# Designing a minibinder against a head-tail adaptor protein

The target was a head-tail adaptor protein.

Target sequence: MSAQLSEYKQGLYIQANVPNWPDQATFTGTVSIIDKRGATATDTRYTPNWVRPAQSVDEARAILLKYGIDVIEGRAQQGSDVNG

Starting binder: SKITRKEFEKQLDEFIENLENQIFLYPDDPNKKDMIKLLSLAKKVKKNGLKKKDREELDKFIEEMLKGPLSPVIKPNMKPFLKWMKVSLKAIN

The two are predicted to dock like this:
Amino acid sequence: MSAQLSEYKQGLYIQANVPNWPDQATFTGTVSIIDKRGATATDTRYTPNWVRPAQSVDEARAILLKYGIDVIEGRAQQGSDVNG
Amino acid sequence: SKITRKEFEKQLDEFIENLENQIFLYPDDPNKKDMIKLLSLAKKVKKNGLKKKDREELDKFIEEMLKGPLSPVIKPNMKPFLKWMKVSLKAIN
């Protein structure tokens, strides 16, 4: 499991979760949005609709980071289409 | 299926980075000591050049963590993460 953590704003993190089992040829994943700005931290997982899977872990991470930013900014939601 | 030592080293680096991130995100978690011990065991495997004894020690502790309680906060990330490293440990040539 590859799980890259990025800070989008102070206290607001995006974690790109990409399963990378041995012999895996194509890659999809989820994003966790971790918000530590309030009194109680939250961790909300979003699963996009992968119209096409990525061809590498790095490509999947980049797609998921963009998707996570779009969710935070109100341009995407749970199940929004992504393309690898 | 099997992976090379070079591929396993990349996965071990990701395991270490993910552990450091979980400890950073959840510094007061009841499983913090387990995550710190995992990190120490993973770094030992890397430092010593993937020795079988060190890999077995890491595998045994992962199994103990999977059989024990995981806090609701970390469990959704940690449980698949631990299972993935066990698969990688079995797949190394």

All structures and outcomes described here were computed by a model, and none was measured.

## The main contacts of helices 1 and 4

The first mutant carried E14Q. In binder helix 1, Glu14 had packed against target Ser2, hydrogen-bonded to Asn20 and formed a salt bridge with Arg61. The mutant ranked worse. Gln14 kept the other contacts but lacked the salt bridge, and binder Trp84 lost its hydrogen bond to target Asn20. In this design, those losses may explain the drop.

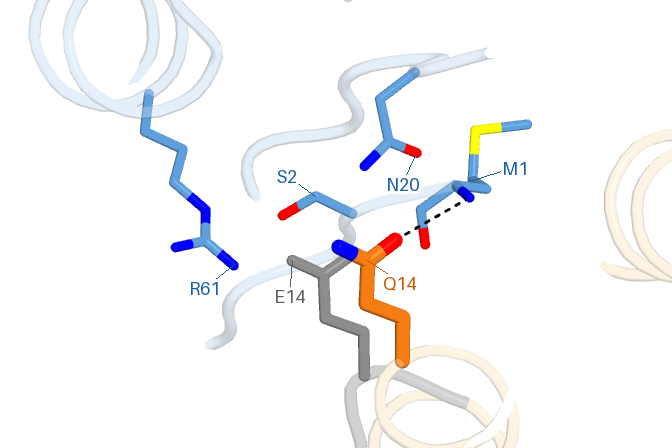
E14Q near target Met1, Ser2, Asn20 and Arg61, with the old side chain gray, the new one orange and the target blue. The close-ups each come from a single predicted structure, whose polar contacts are dashed; the description keeps to bonds found in a majority of the models.

L25E and W84I came together. Binder Leu25, in helix 1, had nestled against target Leu5, Tyr13 and Ile34, its backbone bonded to Lys36. Trp84, in helix 4, had covered target Met1, Asn20 and Trp21. The predicted effect was strongly negative, and the model could not place the binder reliably. Burying a charge among hydrophobic residues is costly, though shrinking position 84 may also have contributed.

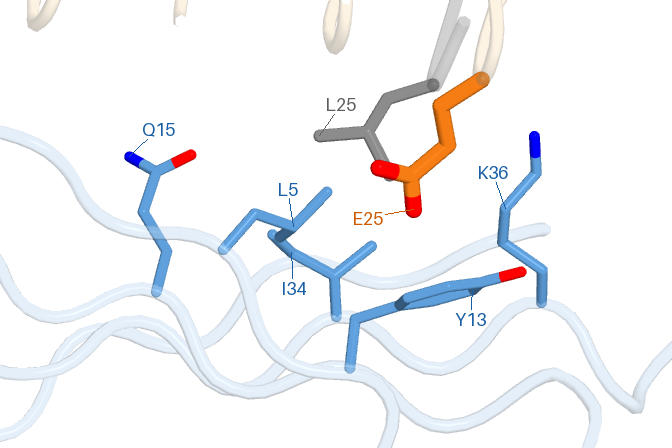
L25E overlaid on the earlier pose, beside target Leu5, Tyr13, Ile34 and Lys36.

Another mutant combined E9K, F81M and W84M. Binder Glu9 had no lasting target contact, Phe81 only grazed target Met1, and Trp84 lay across Met1, Asn20 and Trp21. It ranked better and became the running best. Met81 now packed against target Met1, Met84 added Pro19 to its predecessor's partners, and Lys9 stayed clear. Flexible methionines may fit this surface better than rigid rings, but no replacement was tested alone.

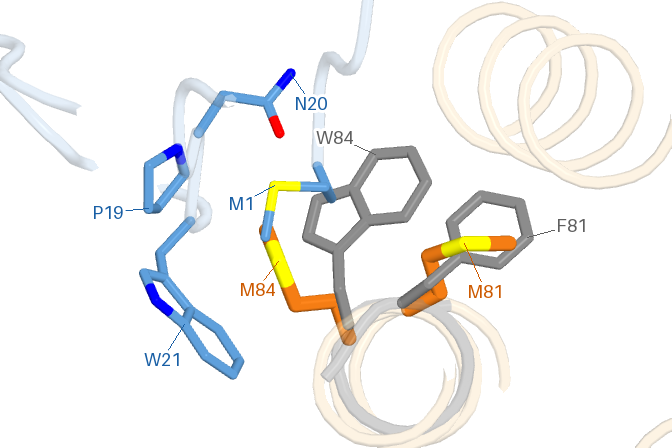
W84M and F81M with target Met1, Pro19, Asn20 and Trp21.

E14F and L25W put aromatic rings in helix 1, where Glu14 had bonded to target Asn20 and Arg61 and Leu25 had sat against Leu5, Tyr13 and Ile34. The result was a large predicted loss, with no dependable binding arrangement. Tryptophan may have crowded the hydrophobic patch, while phenylalanine could not supply glutamate's polar bonds.

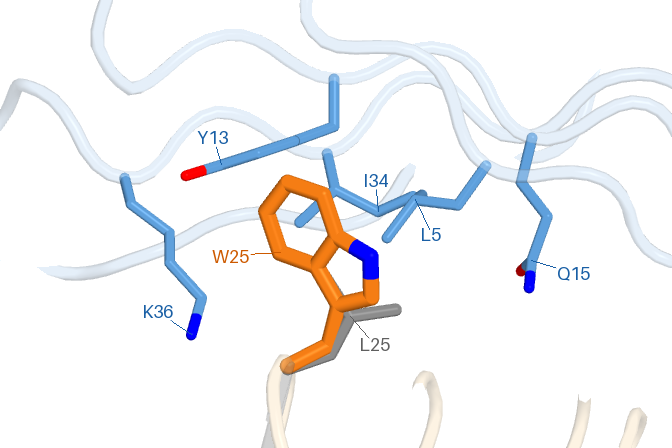
L25W superimposed on the earlier pose, near target Leu5, Tyr13 and Ile34.

## Around the central patch

P76I and N77Q altered helix 4, where Pro76 had brushed target Arg45 and Asn77 had hydrogen-bonded to Gln15 and Arg45. This mutant was inferior by the score. Ile76 remained a marginal contact, while Gln77 traded target Gln15 for Asp43. The longer amide may have fitted less well, or the helix may have missed its proline.

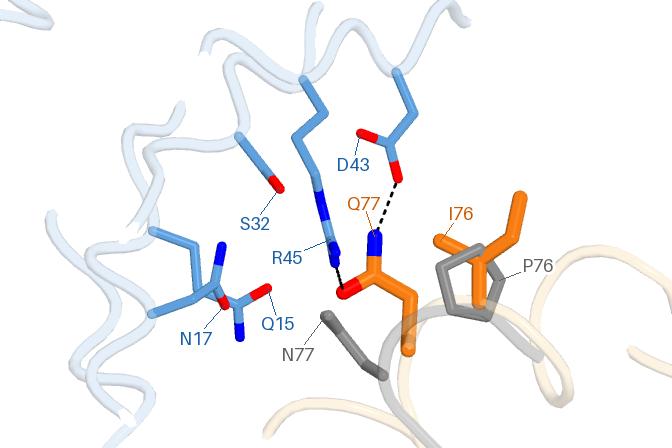
N77Q and P76I facing target Gln15, Asp43 and Arg45.

Q11S and K83E changed the binder's periphery: Gln11 had skimmed target Met1 and Asn20, and Lys83 had no stable partner. The predicted effect was positive, and both replacements joined the running best. Ser11 made no lasting contact and Glu83 hardly reached target Trp21. Any benefit was probably indirect, as binder Glu14 gained contacts with target Met1 and Ser2, although Leu25 lost Tyr13.

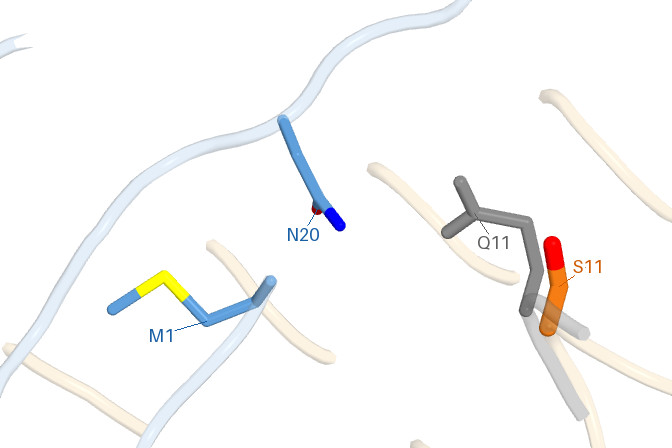
Q11S beside target Met1 and Asn20.

N21V replaced a helix 1 asparagine that rested on target Leu5. It ranked worse. Val21 still touched Leu5, so the contacts offer no explanation, though valine's branched side chain is generally a poor fit for helices.

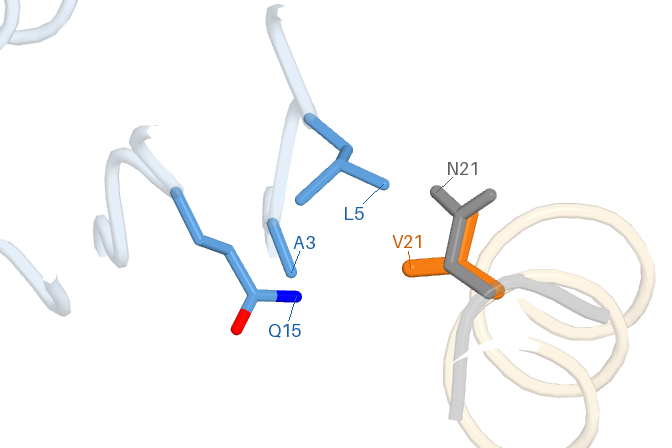
N21V with target Ala3, Leu5 and Gln15.

E83K, a reversal, was paired with V87L. Both old helix 4 residues had made only glancing contact with target Trp21. A predicted loss followed, even though Lys83 and Leu87 both packed against that ring. Extra bulk or the restored positive charge could have outweighed the closer contact.

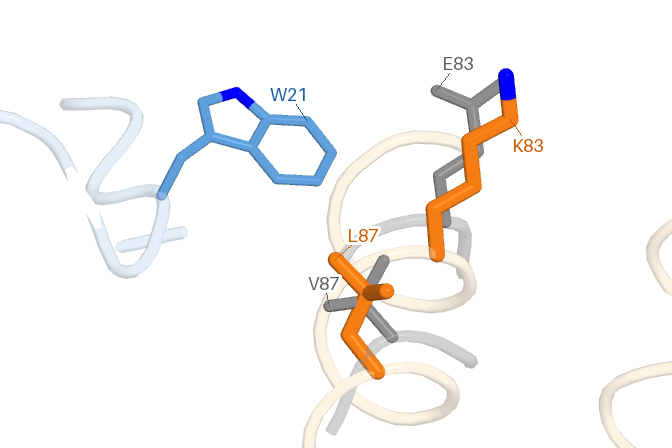
V87L and E83K next to target Trp21.

## The end of helix 1 and its loop

Y26R changed the loop after helix 1, where Tyr26 had leaned on target Asp43 and hydrogen-bonded to it. The mutant ranked far worse. Arg26 formed a salt bridge with Asp43, while binder Phe24 lost target Leu5. An exposed charge pair competes with water and may have been a poor substitute for an aromatic ring.

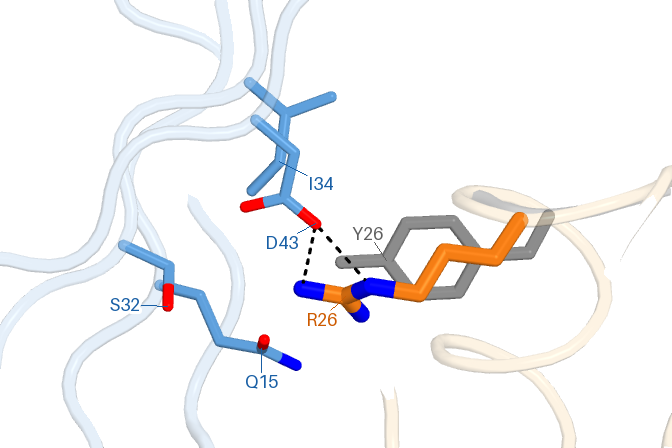
Y26R near target Ile34 and Asp43.

L25Y was tried alone, replacing the leucine that touched target Leu5 and Ile34 and bonded through its backbone to Lys36. The predicted loss was large, and the binder's placement became uncertain. This isolated position 25 as sensitive, probably because the patch could not accommodate a larger ring with a polar tip.

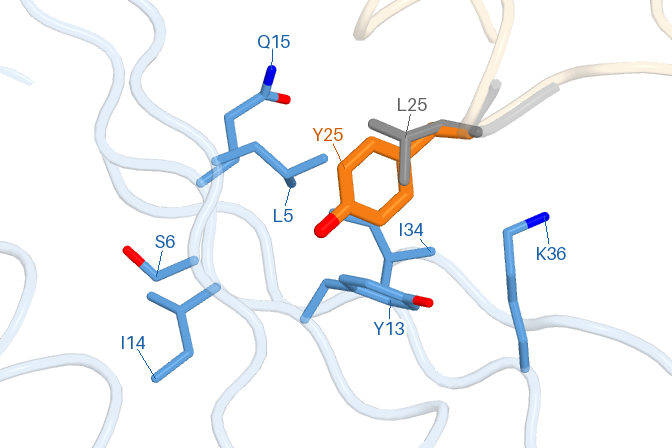
L25Y laid over the earlier pose, among target Leu5, Tyr13, Ile34 and Lys36.

## Helix 4 and the target's N-terminal region

V73A and V87I replaced two lightly engaged binder valines, one in a loop near target Asp43 and one in helix 4 near Trp21. The mutant was far inferior by the score. Ala73 lost touch with the target, while Ile87 packed against Trp21. Enlarging position 87 had again accompanied a loss, but trimming Val73 could also have loosened the binder's fold.

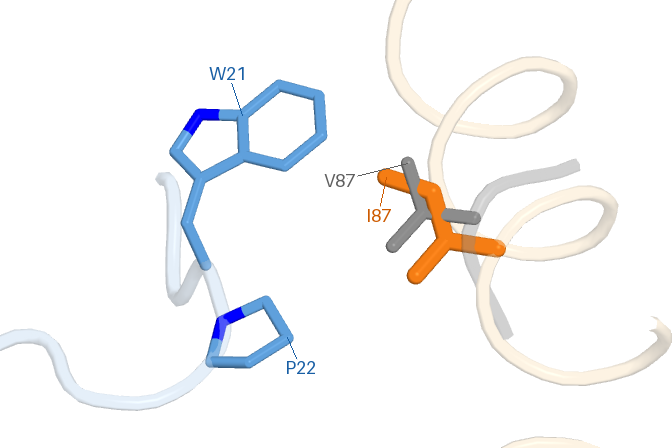
V87I beside target Trp21 and Pro22.

M81R replaced the binder methionine lying against target Met1. Its predicted effect was strongly negative. Arg81 kept that contact and added hydrogen bonds to target Asn17 and the Ser2 backbone, but binder Glu14, Asn18 and Phe24 each lost an interaction. A bulky charged group here probably disturbed the seating of helix 1.

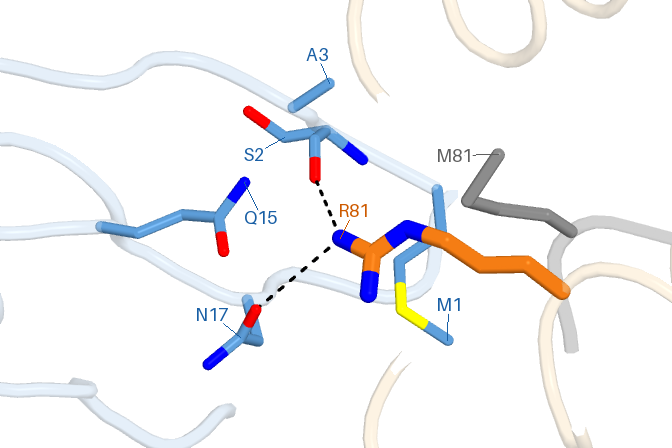
M81R with target Met1, Ser2 and Asn17.

N18Q, P76K and M81S arrived together. Binder Asn18 had bonded to the backbone of target Met1, Pro76 had grazed Arg45, and Met81 had packed against Met1. The combination ranked worse. Gln18 and Lys76 rested on target Ala3 and Arg45 respectively, while Ser81 scarcely reached Met1. A looser hold on Met1 is a plausible cause, though the replacements were not separated.

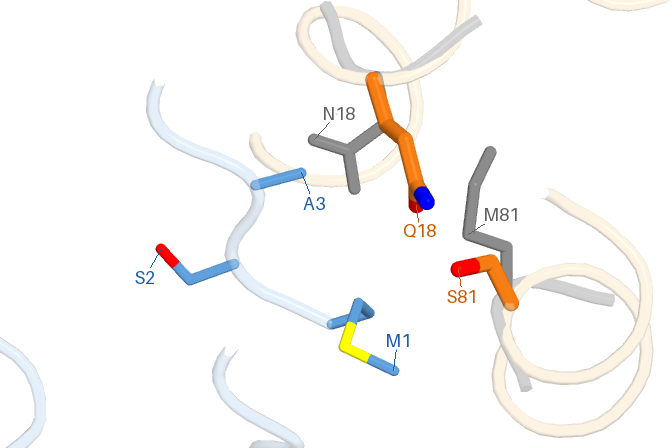
N18Q and M81S near target Met1, Ser2 and Ala3.

## From target Arg61 to the hydrophobic patches

E14H replaced a binder glutamate that by now contacted target Met1, Ser2 and Asn20, without its original salt bridge. It brought a predicted gain and became the running best. His14 packed against Ser2 and hydrogen-bonded to Arg61, which also formed a salt bridge with binder Glu17. That rearrangement may have outweighed the hydrogen bonds binder Asn77 lost.

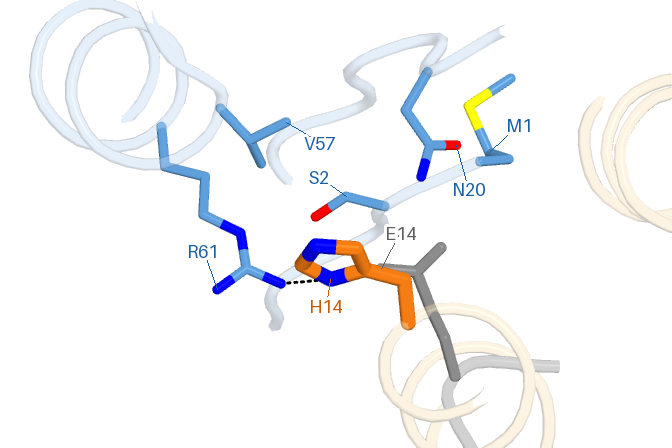
E14H with target Ser2, Asn20 and Arg61.

L25M and M84S changed both helices. Leu25 had touched target Leu5, Tyr13 and Ile34, and Met84 had covered Met1, Pro19 and Trp21. The mutant ranked far worse, with no trustworthy placement on the target. Serine likely left a hydrophobic patch uncovered, and methionine may not have matched leucine's shape.

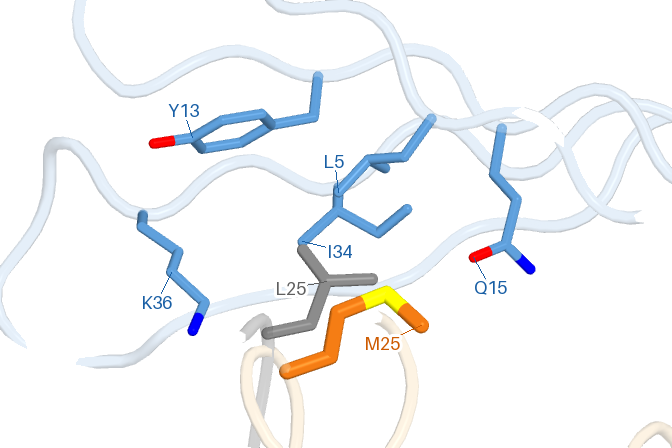
L25M beside target Leu5, Tyr13, Ile34 and Lys36.

Y26W accompanied V87A. Binder Tyr26 had hydrogen-bonded to target Asp43, and Val87 now lay against Trp21 and Pro22. The pair was superior by the score and entered the running best. Trp26 gave up the hydrogen bond and spread over target Ile34, Lys36 and Ala41. Ala87 kept valine's partners, and binder Ala91 gained Pro22. Broader aromatic packing, a closer approach by helix 4, or both may have helped.

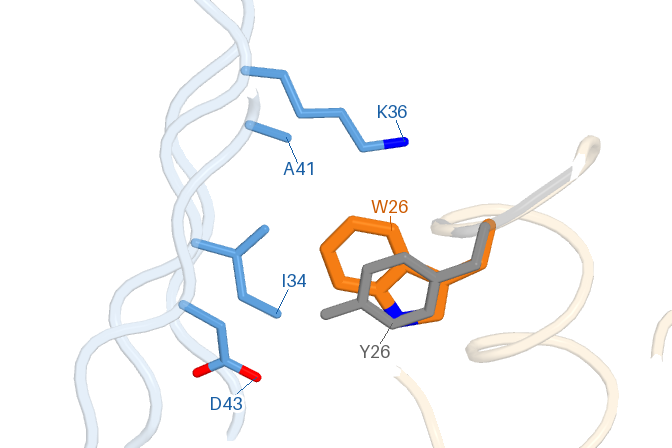
Y26W against target Ile34, Lys36, Ala41 and Asp43.

H14S shortened the binder residue that touched target Ser2 and bonded to Arg61. The predicted effect was neutral, and the running best kept His14. Ser14 retained only the Ser2 contact, suggesting that the hydrogen bond was dispensable, perhaps because binder Glu17 also engaged Arg61.

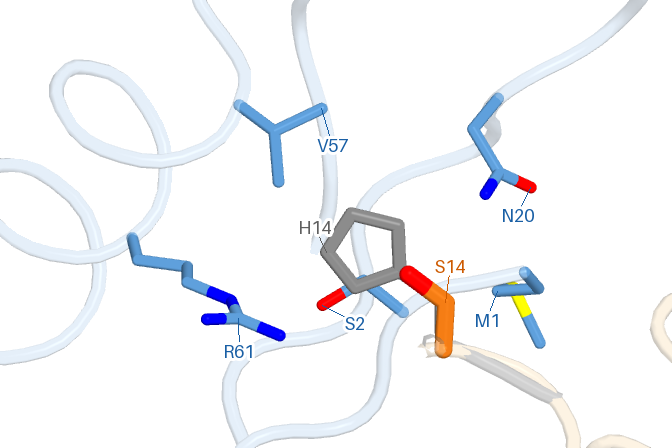
H14S near target Ser2 and Arg61.

E17A and E83R removed two binder glutamates: Glu17 had paired with target Arg61, and Glu83 had just brushed Trp21. This mutant ranked worse. Ala17 had no lasting contact and Arg83 remained peripheral. The missing salt bridge is a likely cause, although the charge reversal may have contributed.

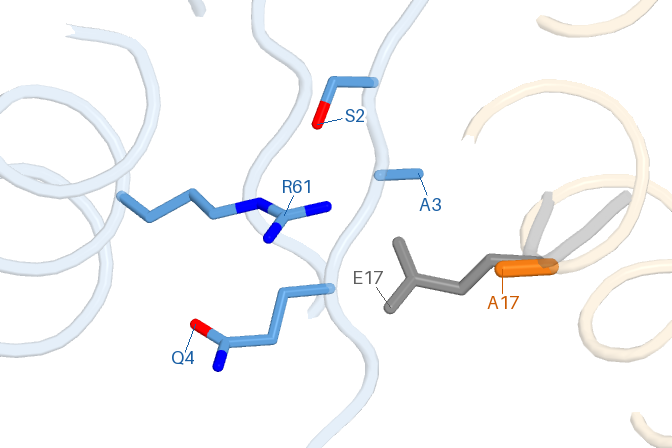
E17A with target Ser2, Ala3, Gln4 and Arg61.

## What the target wants

The best design carried E9K, Q11S, E14H, Y26W, F81M, K83E, W84M and V87A. It ranked far better than the start, with a confidently predicted interface.

Final binder: SKITRKEFKKSLDHFIENLENQIFLWPDDPNKKDMIKLLSLAKKVKKNGLKKKDREELDKFIEEMLKGPLSPVIKPNMKPMLEMMKASLKAIN

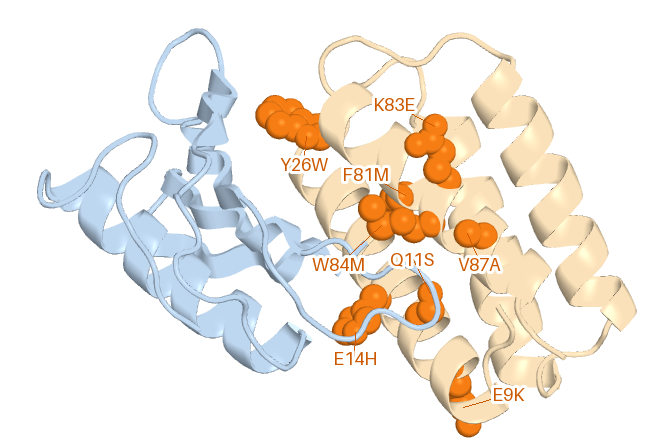
The final complex, with the target pale blue, the binder pale orange and the changed side chains as orange spheres.

The predictions favor leucine at binder position 25, against target Leu5, Tyr13 and Ile34. Every mutant that changed it lost its reliable placement, though only tyrosine was tried alone. Next door, they favor an aromatic residue at 26, with tryptophan covering target Ile34, Lys36 and Ala41.

On binder helix 4, they favor methionines at 81 and 84 for the target surface around Met1, Pro19 and Trp21, and a small residue at 87 facing Trp21 and Pro22. Much of this evidence came from combined replacements.

Among the polar contacts, they favor an acidic partner for target Arg61, finally supplied by binder Glu17, with histidine or serine at 14. They also favor keeping binder Asn18, Asn21, Pro76, Asn77 and Glu83, although only Asn21 was tested alone.

The predictions argue against arginine at binder positions 26 and 81 and, less directly, against more bulk at 87 or serine at 84. A new hydrogen bond or salt bridge was not enough for a predicted gain, especially when it displaced existing packing.